Biochemist: The target is Clostridium ribose 5-phosphate isomerase: MVKVDGMYKNDYVKVLSIICRYYGTNENQFYELLKNKEKKFLLLLILKNNNILDNYELINMLGIGSFKKMKSNIKTAEEKFLINSYFRKEYVELEENIKKQID

The starting nanobody, numbered sequentially along its chain, is: QLQLVESGGGLVQAGGSMRLSCAASGTTGLLYMGWHRQAPGKQRELVAKILNGKPSYDDSVKGRFTISRDNTKNTVYLQMNSLKVEDTAVYYCAAISLFDLSPLYWGQGTQVTVSS

This is the structural model for those sequences.
């Protein structure tokens, strides 16, 4: 397993690949998912909970923005998770899909 | 129906430690268990949570507070060390059932007072 920028490349690529497949998008177009406001917050929470947002260089590679903006957006995503049951249902569905495929 | 019972609050000197407990009953599966707090005149804020098994913390408590869960009892703990006067608040437990994602459940709250 090859370590890249403080993270194992295989784990990061697998999760992003699964997300793109789930939404039917090309992996080279992951940034397009982040343009959708609702998907952005859901994906940030997913990525955080899968330890992908622990590496500053990966944050920059993914085009998520500054570390400060990312933290603010994650707080918003956490708030949405607490108040919106459809957001929670989407979170659970995607997380279960990721879990199933990472085995 | 999910019920949350908090315990462990009270008065403590700055620099001291305190452990909060929140027992969940009425379900065996929890997606989310978290601690929130509300100081006088402030909005309720997330302090620490376990979401789908992963703990995370607000920056203001990182390194001082530890959240943990006893899965066999559906109980979450908040170990609070190196307490500061700024930590004074009513602490609320919150939970979301894995089997019914609709409601966010809240406990009644427990007062934590940190004296200098």
């Amino acid at each position: 397993m090859v370590k890249v920028d403080g993270m194992y490349k295989n784990d990061y690529v697998k999760v992003l690949s699964i997300i793109c497949r789930y939404y039917g998008t090309n992996e080279n177009q992951f940034y397009e998912l982040l343009k959708n406001k609702e998907k952005k917050f859901l994906l940030l929470l997913i990525l955080k909970n899968n330890n992908i947002l622990d590496n500053y260089e990966l944050i920059n590679m993914l085009g998520i923005g500054s570390f400060k903006k990312m933290k603010s957006n994650i707080k918003t995503a956490e708030e949405k998770f607490l108040i919106n049951s459809y957001f929670r249902k989407e979170y659970v569905e995607l997380e279960e899909n990721i879990k199933k495929q990472i085995d | 129906q999910l019920q949350l019972v908090e315990s462990g609050g009270g008065l403590v000197q700055a620099g001291g430690s305190m452990r909060l407990s929140c027992a969940a009953s009425g379900t065996t599966g929890l997606l989310y268990m978290g601690w929130h707090r509300q100081a006088p005149g402030k909005q309720r804020e997330l302090v620490a949570k376990i979401l789908n098994g992963k703990p995370s913390y607000d920056d203001s408590v990182k390194g001082r507070f530890t959240i943990s869960r006893d899965n066999t009892k559906n109980t979450v703990y908040l170990q609070m060390n190196s307490l500061k006067v700024e930590d004074t608040a009513v602490y609320y437990c919150a939970a979301i059932s894995l089997f019914d994602l609709s409601p966010l459940y809240w406990g009644q709250g427990t007062q934590v007072t940190v004296s200098s």

Structural biologist: All structures and binding effects here are computed and would need experimental confirmation.

Biochemist: Does the binder substitution N52→F enhance binding?

Structural biologist: No, it reduces predicted binding. In CDR2, N52 only grazes target N49, Y91, E95 and K99. The variant has no reliable pose, and those faint contacts don't explain the loss.

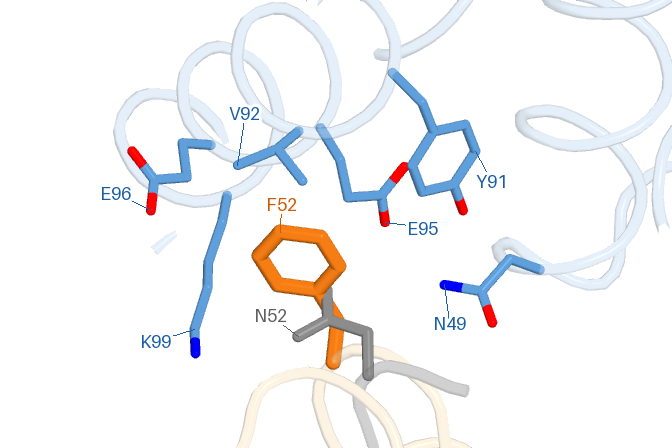
N52→F near target N49, Y91, E95 and K99, with the old side chain gray, the new orange and target residues blue. Each close-up shows one of several predicted models, with close polar atoms joined by dashes; the text goes by what most predictions agree on, which may be fewer bonds.

Biochemist: With K49→H and L51→S in CDR2, does the binder become less sticky?

Structural biologist: Yes, it is predicted to be less sticky. Binder K49 forms a salt bridge with target E78, while L51 nestles against target L45, N49, F81 and Y91. The variant cannot be placed confidently. Mostly neutral histidine could weaken the bridge, and small, polar serine the packing.

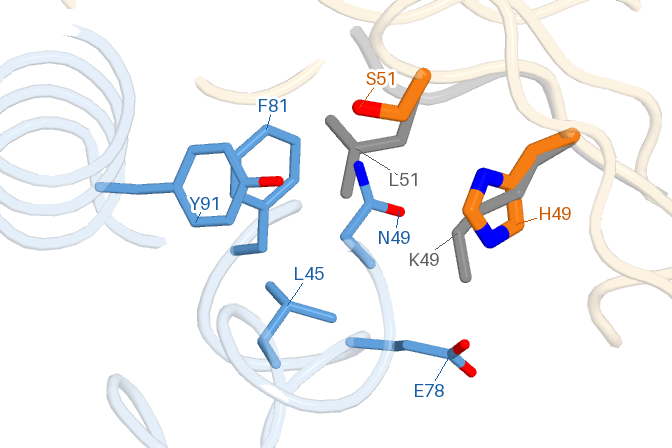
K49→H and L51→S overlaid on the earlier pose, with target L45, N49, E78, F81 and Y91.

Biochemist: Does L51→H with S102→F improve or worsen binding?

Structural biologist: It worsens predicted binding, leaving the pose uncertain. Histidine brings polarity to L51's largely hydrophobic patch, and phenylalanine adds bulk where CDR3's S102 has a backbone hydrogen bond with target R88. Either could be responsible.

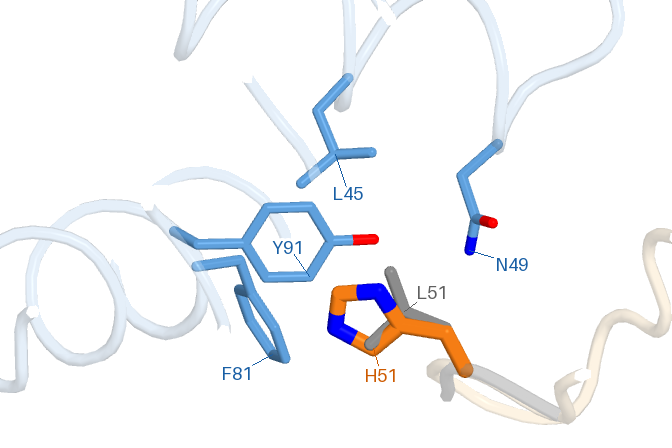
L51→H overlaid on the earlier pose, with target L45, N49, F81 and Y91.

Biochemist: Does S102→I alone leave binding unchanged?

Structural biologist: No, computed binding goes down. No dependable pose shows whether the bond to target R88 survives, but a greasy, branched side chain may suit that charged neighborhood poorly.

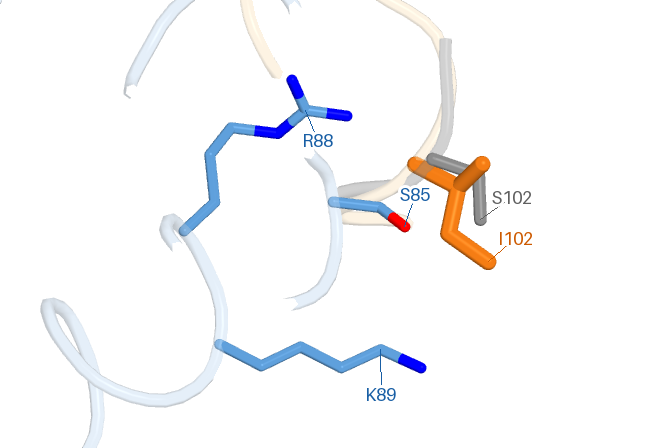
S102→I beside target S85, R88 and K89.

Biochemist: Does Y32→M in CDR1 enhance binding?

Structural biologist: No, it reduces modelled binding. Binder Y32 rests against target F81 and L82. The variant's placement is unresolved, but flexible methionine may cover them less well than a flat ring.

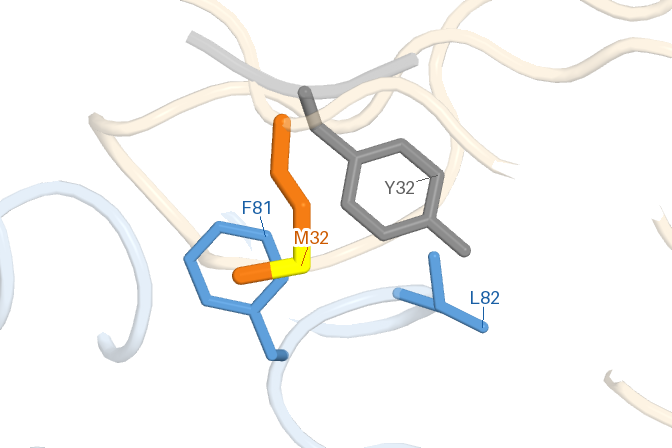
Y32→M overlaid on the earlier pose, with target F81 and L82.

Biochemist: With N52→W, does the binder become less sticky?

Structural biologist: No, it is predicted to be about equally sticky, so the start remains the incumbent. Tryptophan lies against target V92, E95 and E96, whereas asparagine hardly reaches the surface. Extra contact need not bring a gain.

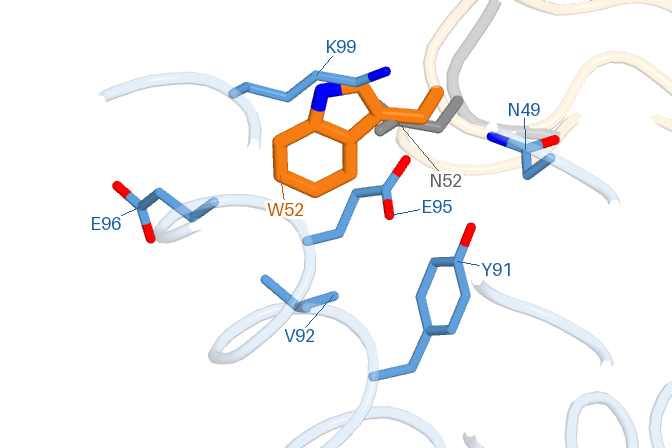
N52→W near target Y91, V92, E95 and E96.

Biochemist: Can you tell me whether L101→A in CDR3 improves or worsens binding?

Structural biologist: It worsens predicted binding. Binder L101 packs against target K89 and V92 and has a backbone hydrogen bond with R88. Alanine yields no trustworthy pose and is probably too short to preserve that packing.

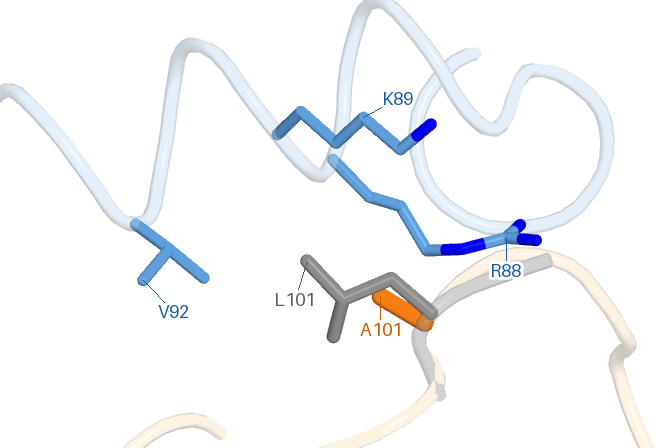
L101→A overlaid on the earlier pose, with target R88, K89 and V92.

Biochemist: Does L101→F leave binding unchanged?

Structural biologist: No, expected binding goes down, again without a clear pose. With smaller and larger replacements both losing, target K89 and V92 seem to favor leucine's shape.

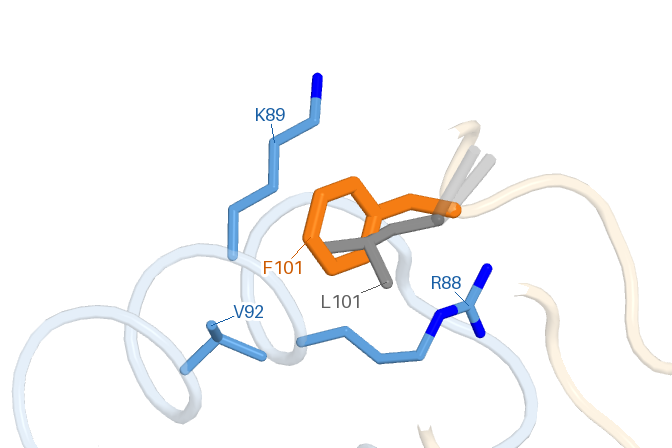
L101→F beside target R88, K89 and V92.

Biochemist: Do F99→S and S102→D in CDR3 enhance binding?

Structural biologist: Yes, they greatly enhance predicted binding, and this design becomes the incumbent. In place of serine's backbone bond, binder D102 forms a salt bridge with target R88 and touches S85. Binder position 99 has no stable target contact before or after. Charge pairing is a plausible explanation, though neither substitution is tested alone.

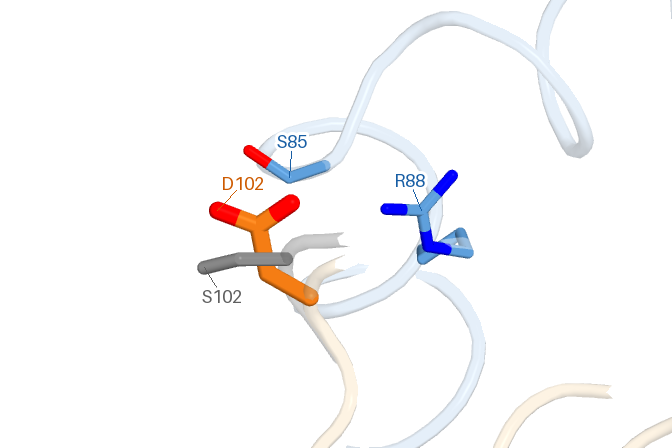
S102→D beside target S85 and R88.

Biochemist: With I96→V added in CDR3, does the binder become less sticky?

Structural biologist: No, it is predicted to become stickier, and the incumbent takes on V96. Isoleucine contacts target F81 and R88, while valine keeps only R88. Trimming a carbon may ease crowding, but the contacts alone don't explain the gain.

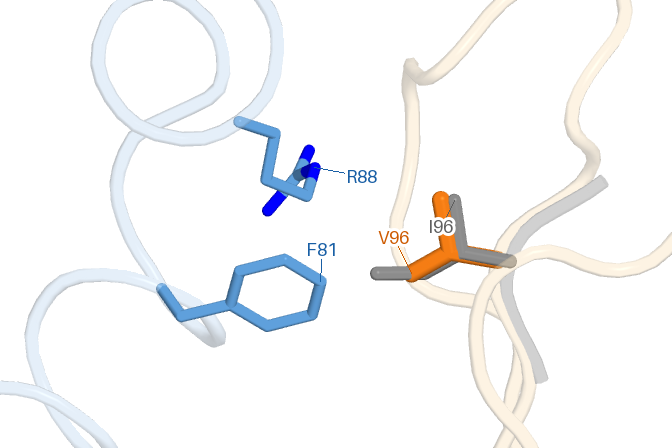
I96→V beside target F81 and R88.

Biochemist: Does D58→T with V96→T improve or worsen binding?

Structural biologist: It sharply worsens computed binding, and no convincing pose emerges. CDR2's D58 loses the charge that pairs with target K75, while binder position 96 gains a hydroxyl where valine meets target R88. Their effects cannot be separated.

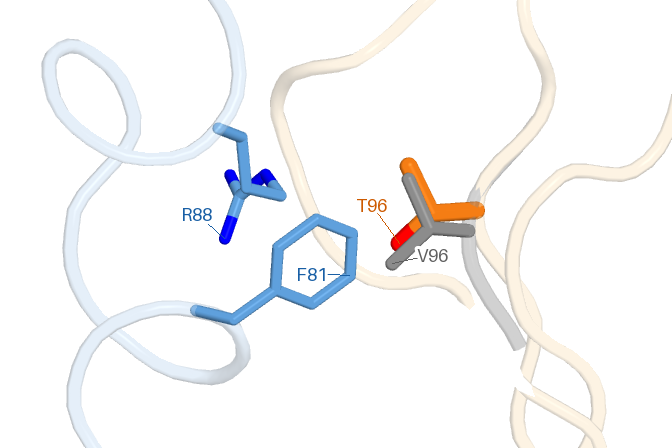
V96→T beside target F81 and R88.

Biochemist: Does P103→N in CDR3 leave binding unchanged?

Structural biologist: No, predicted binding goes up, making this the incumbent. Both residues merely brush target R88. However, binder D102 exchanges its contact with target S85 and salt bridge with R88 for a backbone hydrogen bond with R88 and a salt bridge with K89. Removing proline's constraint may let the loop settle differently.

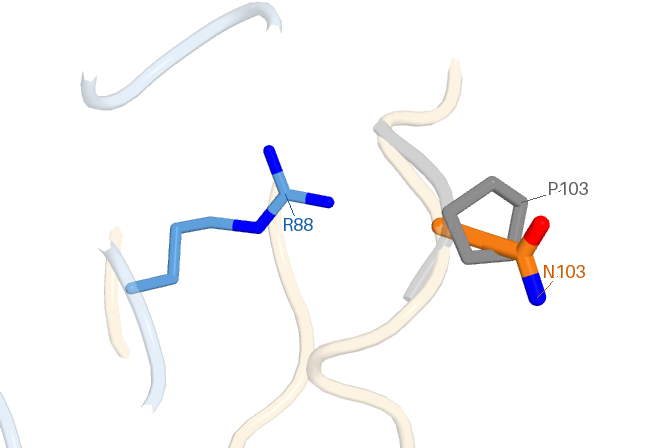
P103→N beside target R88.

Biochemist: Do Y32→L and L104→I enhance binding?

Structural biologist: No, they greatly reduce modelled binding. Binder L32 keeps target F81 but loses L82, which CDR3's position 104 still touches. New contacts, from binder L98 to target V92 and binder D102 to target S85, apparently cannot compensate.

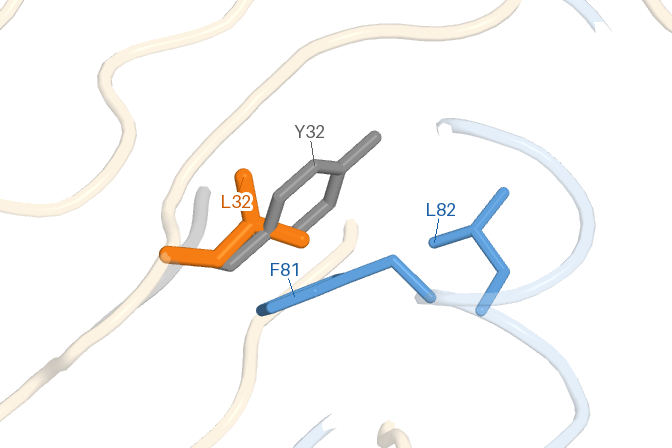
Y32→L beside target F81 and L82.

Biochemist: With V96→Q, does the binder become less sticky?

Structural biologist: Yes, far less sticky in the predictions. Glutamine still meets target R88, and the same extra contacts appear at binder L98 and D102, so the contacts don't explain the drop. A longer, polar side chain may be costly to bury here.

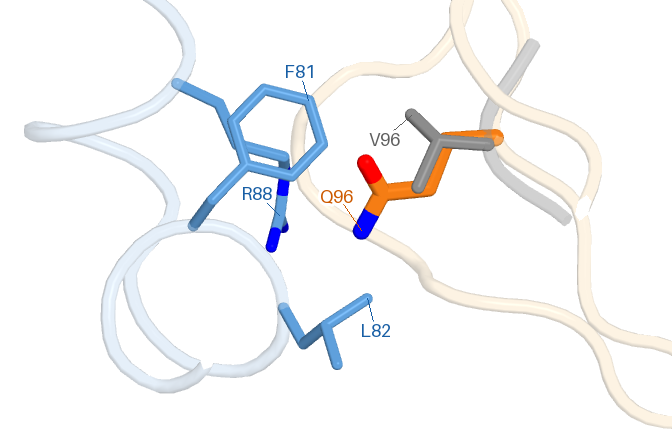
V96→Q beside target F81, L82 and R88.

Biochemist: Does K54→S with L101→P improve or worsen binding?

Structural biologist: It greatly worsens predicted binding. CDR2's K54 hydrogen-bonds to target N51 and the K48 backbone, while the shorter serine bonds to the target's N49 backbone instead. Binder P101 retains target R88 and K89 but loses V92. Either loss could matter.

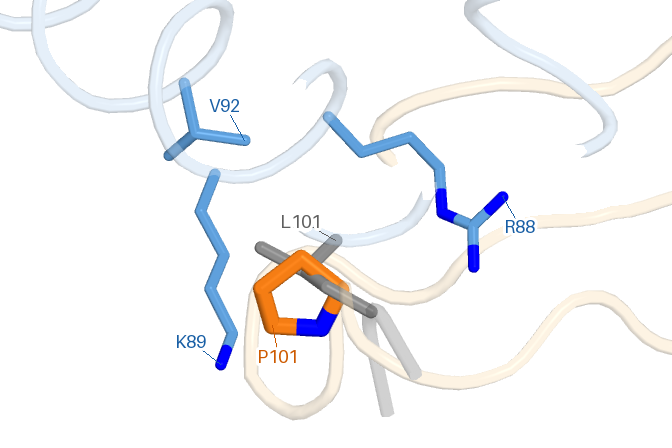
L101→P beside target R88, K89 and V92.

Biochemist: Does L104→I alone leave binding unchanged?

Structural biologist: Yes, computed binding is essentially unchanged, and the incumbent keeps L104. Both isomers sit against target L82. This points to Y32→L as the likely main cause of the earlier pair's large loss.

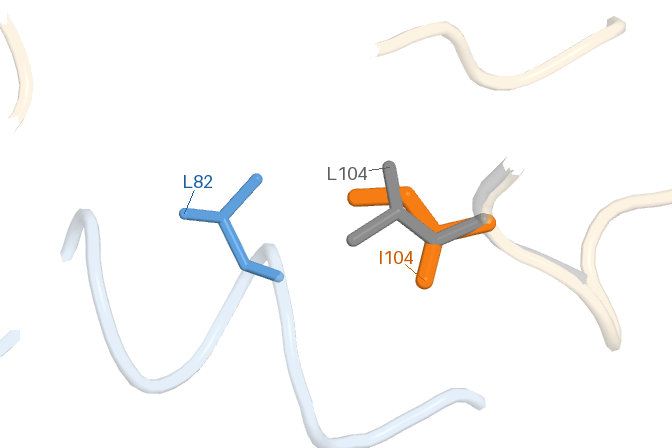
L104→I beside target L82.

Biochemist: Does L51→F enhance binding?

Structural biologist: No, it reduces predicted binding. Phenylalanine keeps target L45, F81 and Y91 but loses leucine's packing and backbone hydrogen bond with N49. Binder L31 also loses target V92, although binder N52, V96 and L98 gain contacts with target Y91, F81 and V92, respectively. The larger ring may shift how the loops sit.

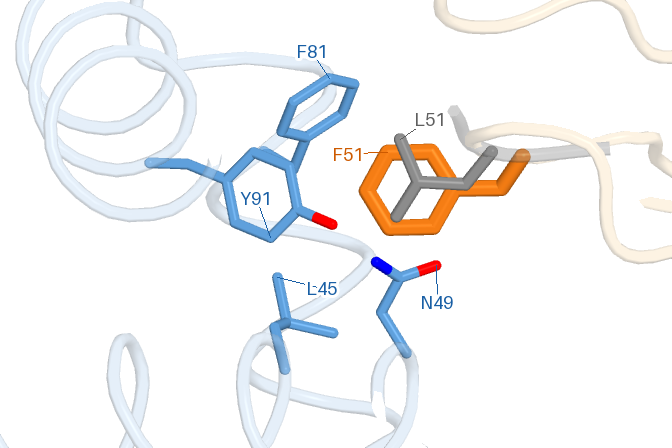
L51→F beside target L45, N49, F81 and Y91.

Biochemist: Which design ranks best overall?

Structural biologist: The one carrying I96→V, F99→S, S102→D and P103→N. It has a confidently modelled interface and is predicted to bind far better than the start: QLQLVESGGGLVQAGGSMRLSCAASGTTGLLYMGWHRQAPGKQRELVAKILNGKPSYDDSVKGRFTISRDNTKNTVYLQMNSLKVEDTAVYYCAAVSLSDLDNLYWGQGTQVTVSS

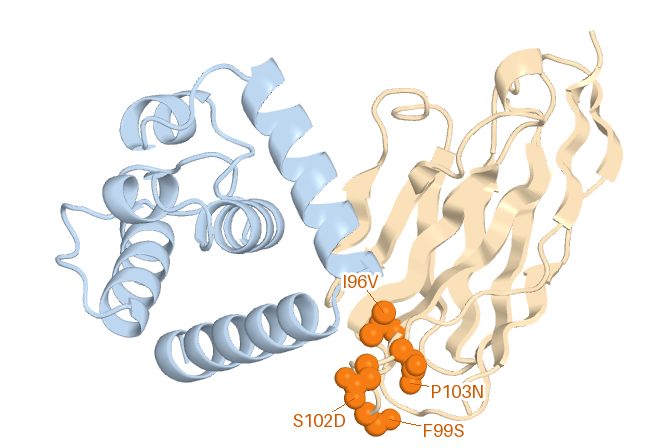
The final complex, with the target pale blue, the binder pale orange and side chains differing from the start as orange spheres.

Biochemist: What does this target want from a binder?

Structural biologist: The predictions favor closely fitted hydrophobic side chains against its helices. Binder L31, Y32 and L51 gather around target F81, while binder Y32, H36 and L104 cover target L82, with isoleucine tolerated at 104. Leucine at binder 101 suits target K89 and V92, and compact valine at binder 96 suits target R88.

Around that core, they favor complementary charges: binder K49, D58, D59 and D102 pair with target E78, K75, K71 and K89, respectively, and binder K54 adds hydrogen bonds. In CDR3, D102 fares best alongside S99 and N103.

On the binder, they argue against replacing the tyrosine at 32 with an aliphatic residue, resizing the leucines at 51 and 101, or placing phenylalanine at 52, polar residues at 96 or bulky hydrophobic ones at 102. Shape and charge appear to matter more than simply adding contacts.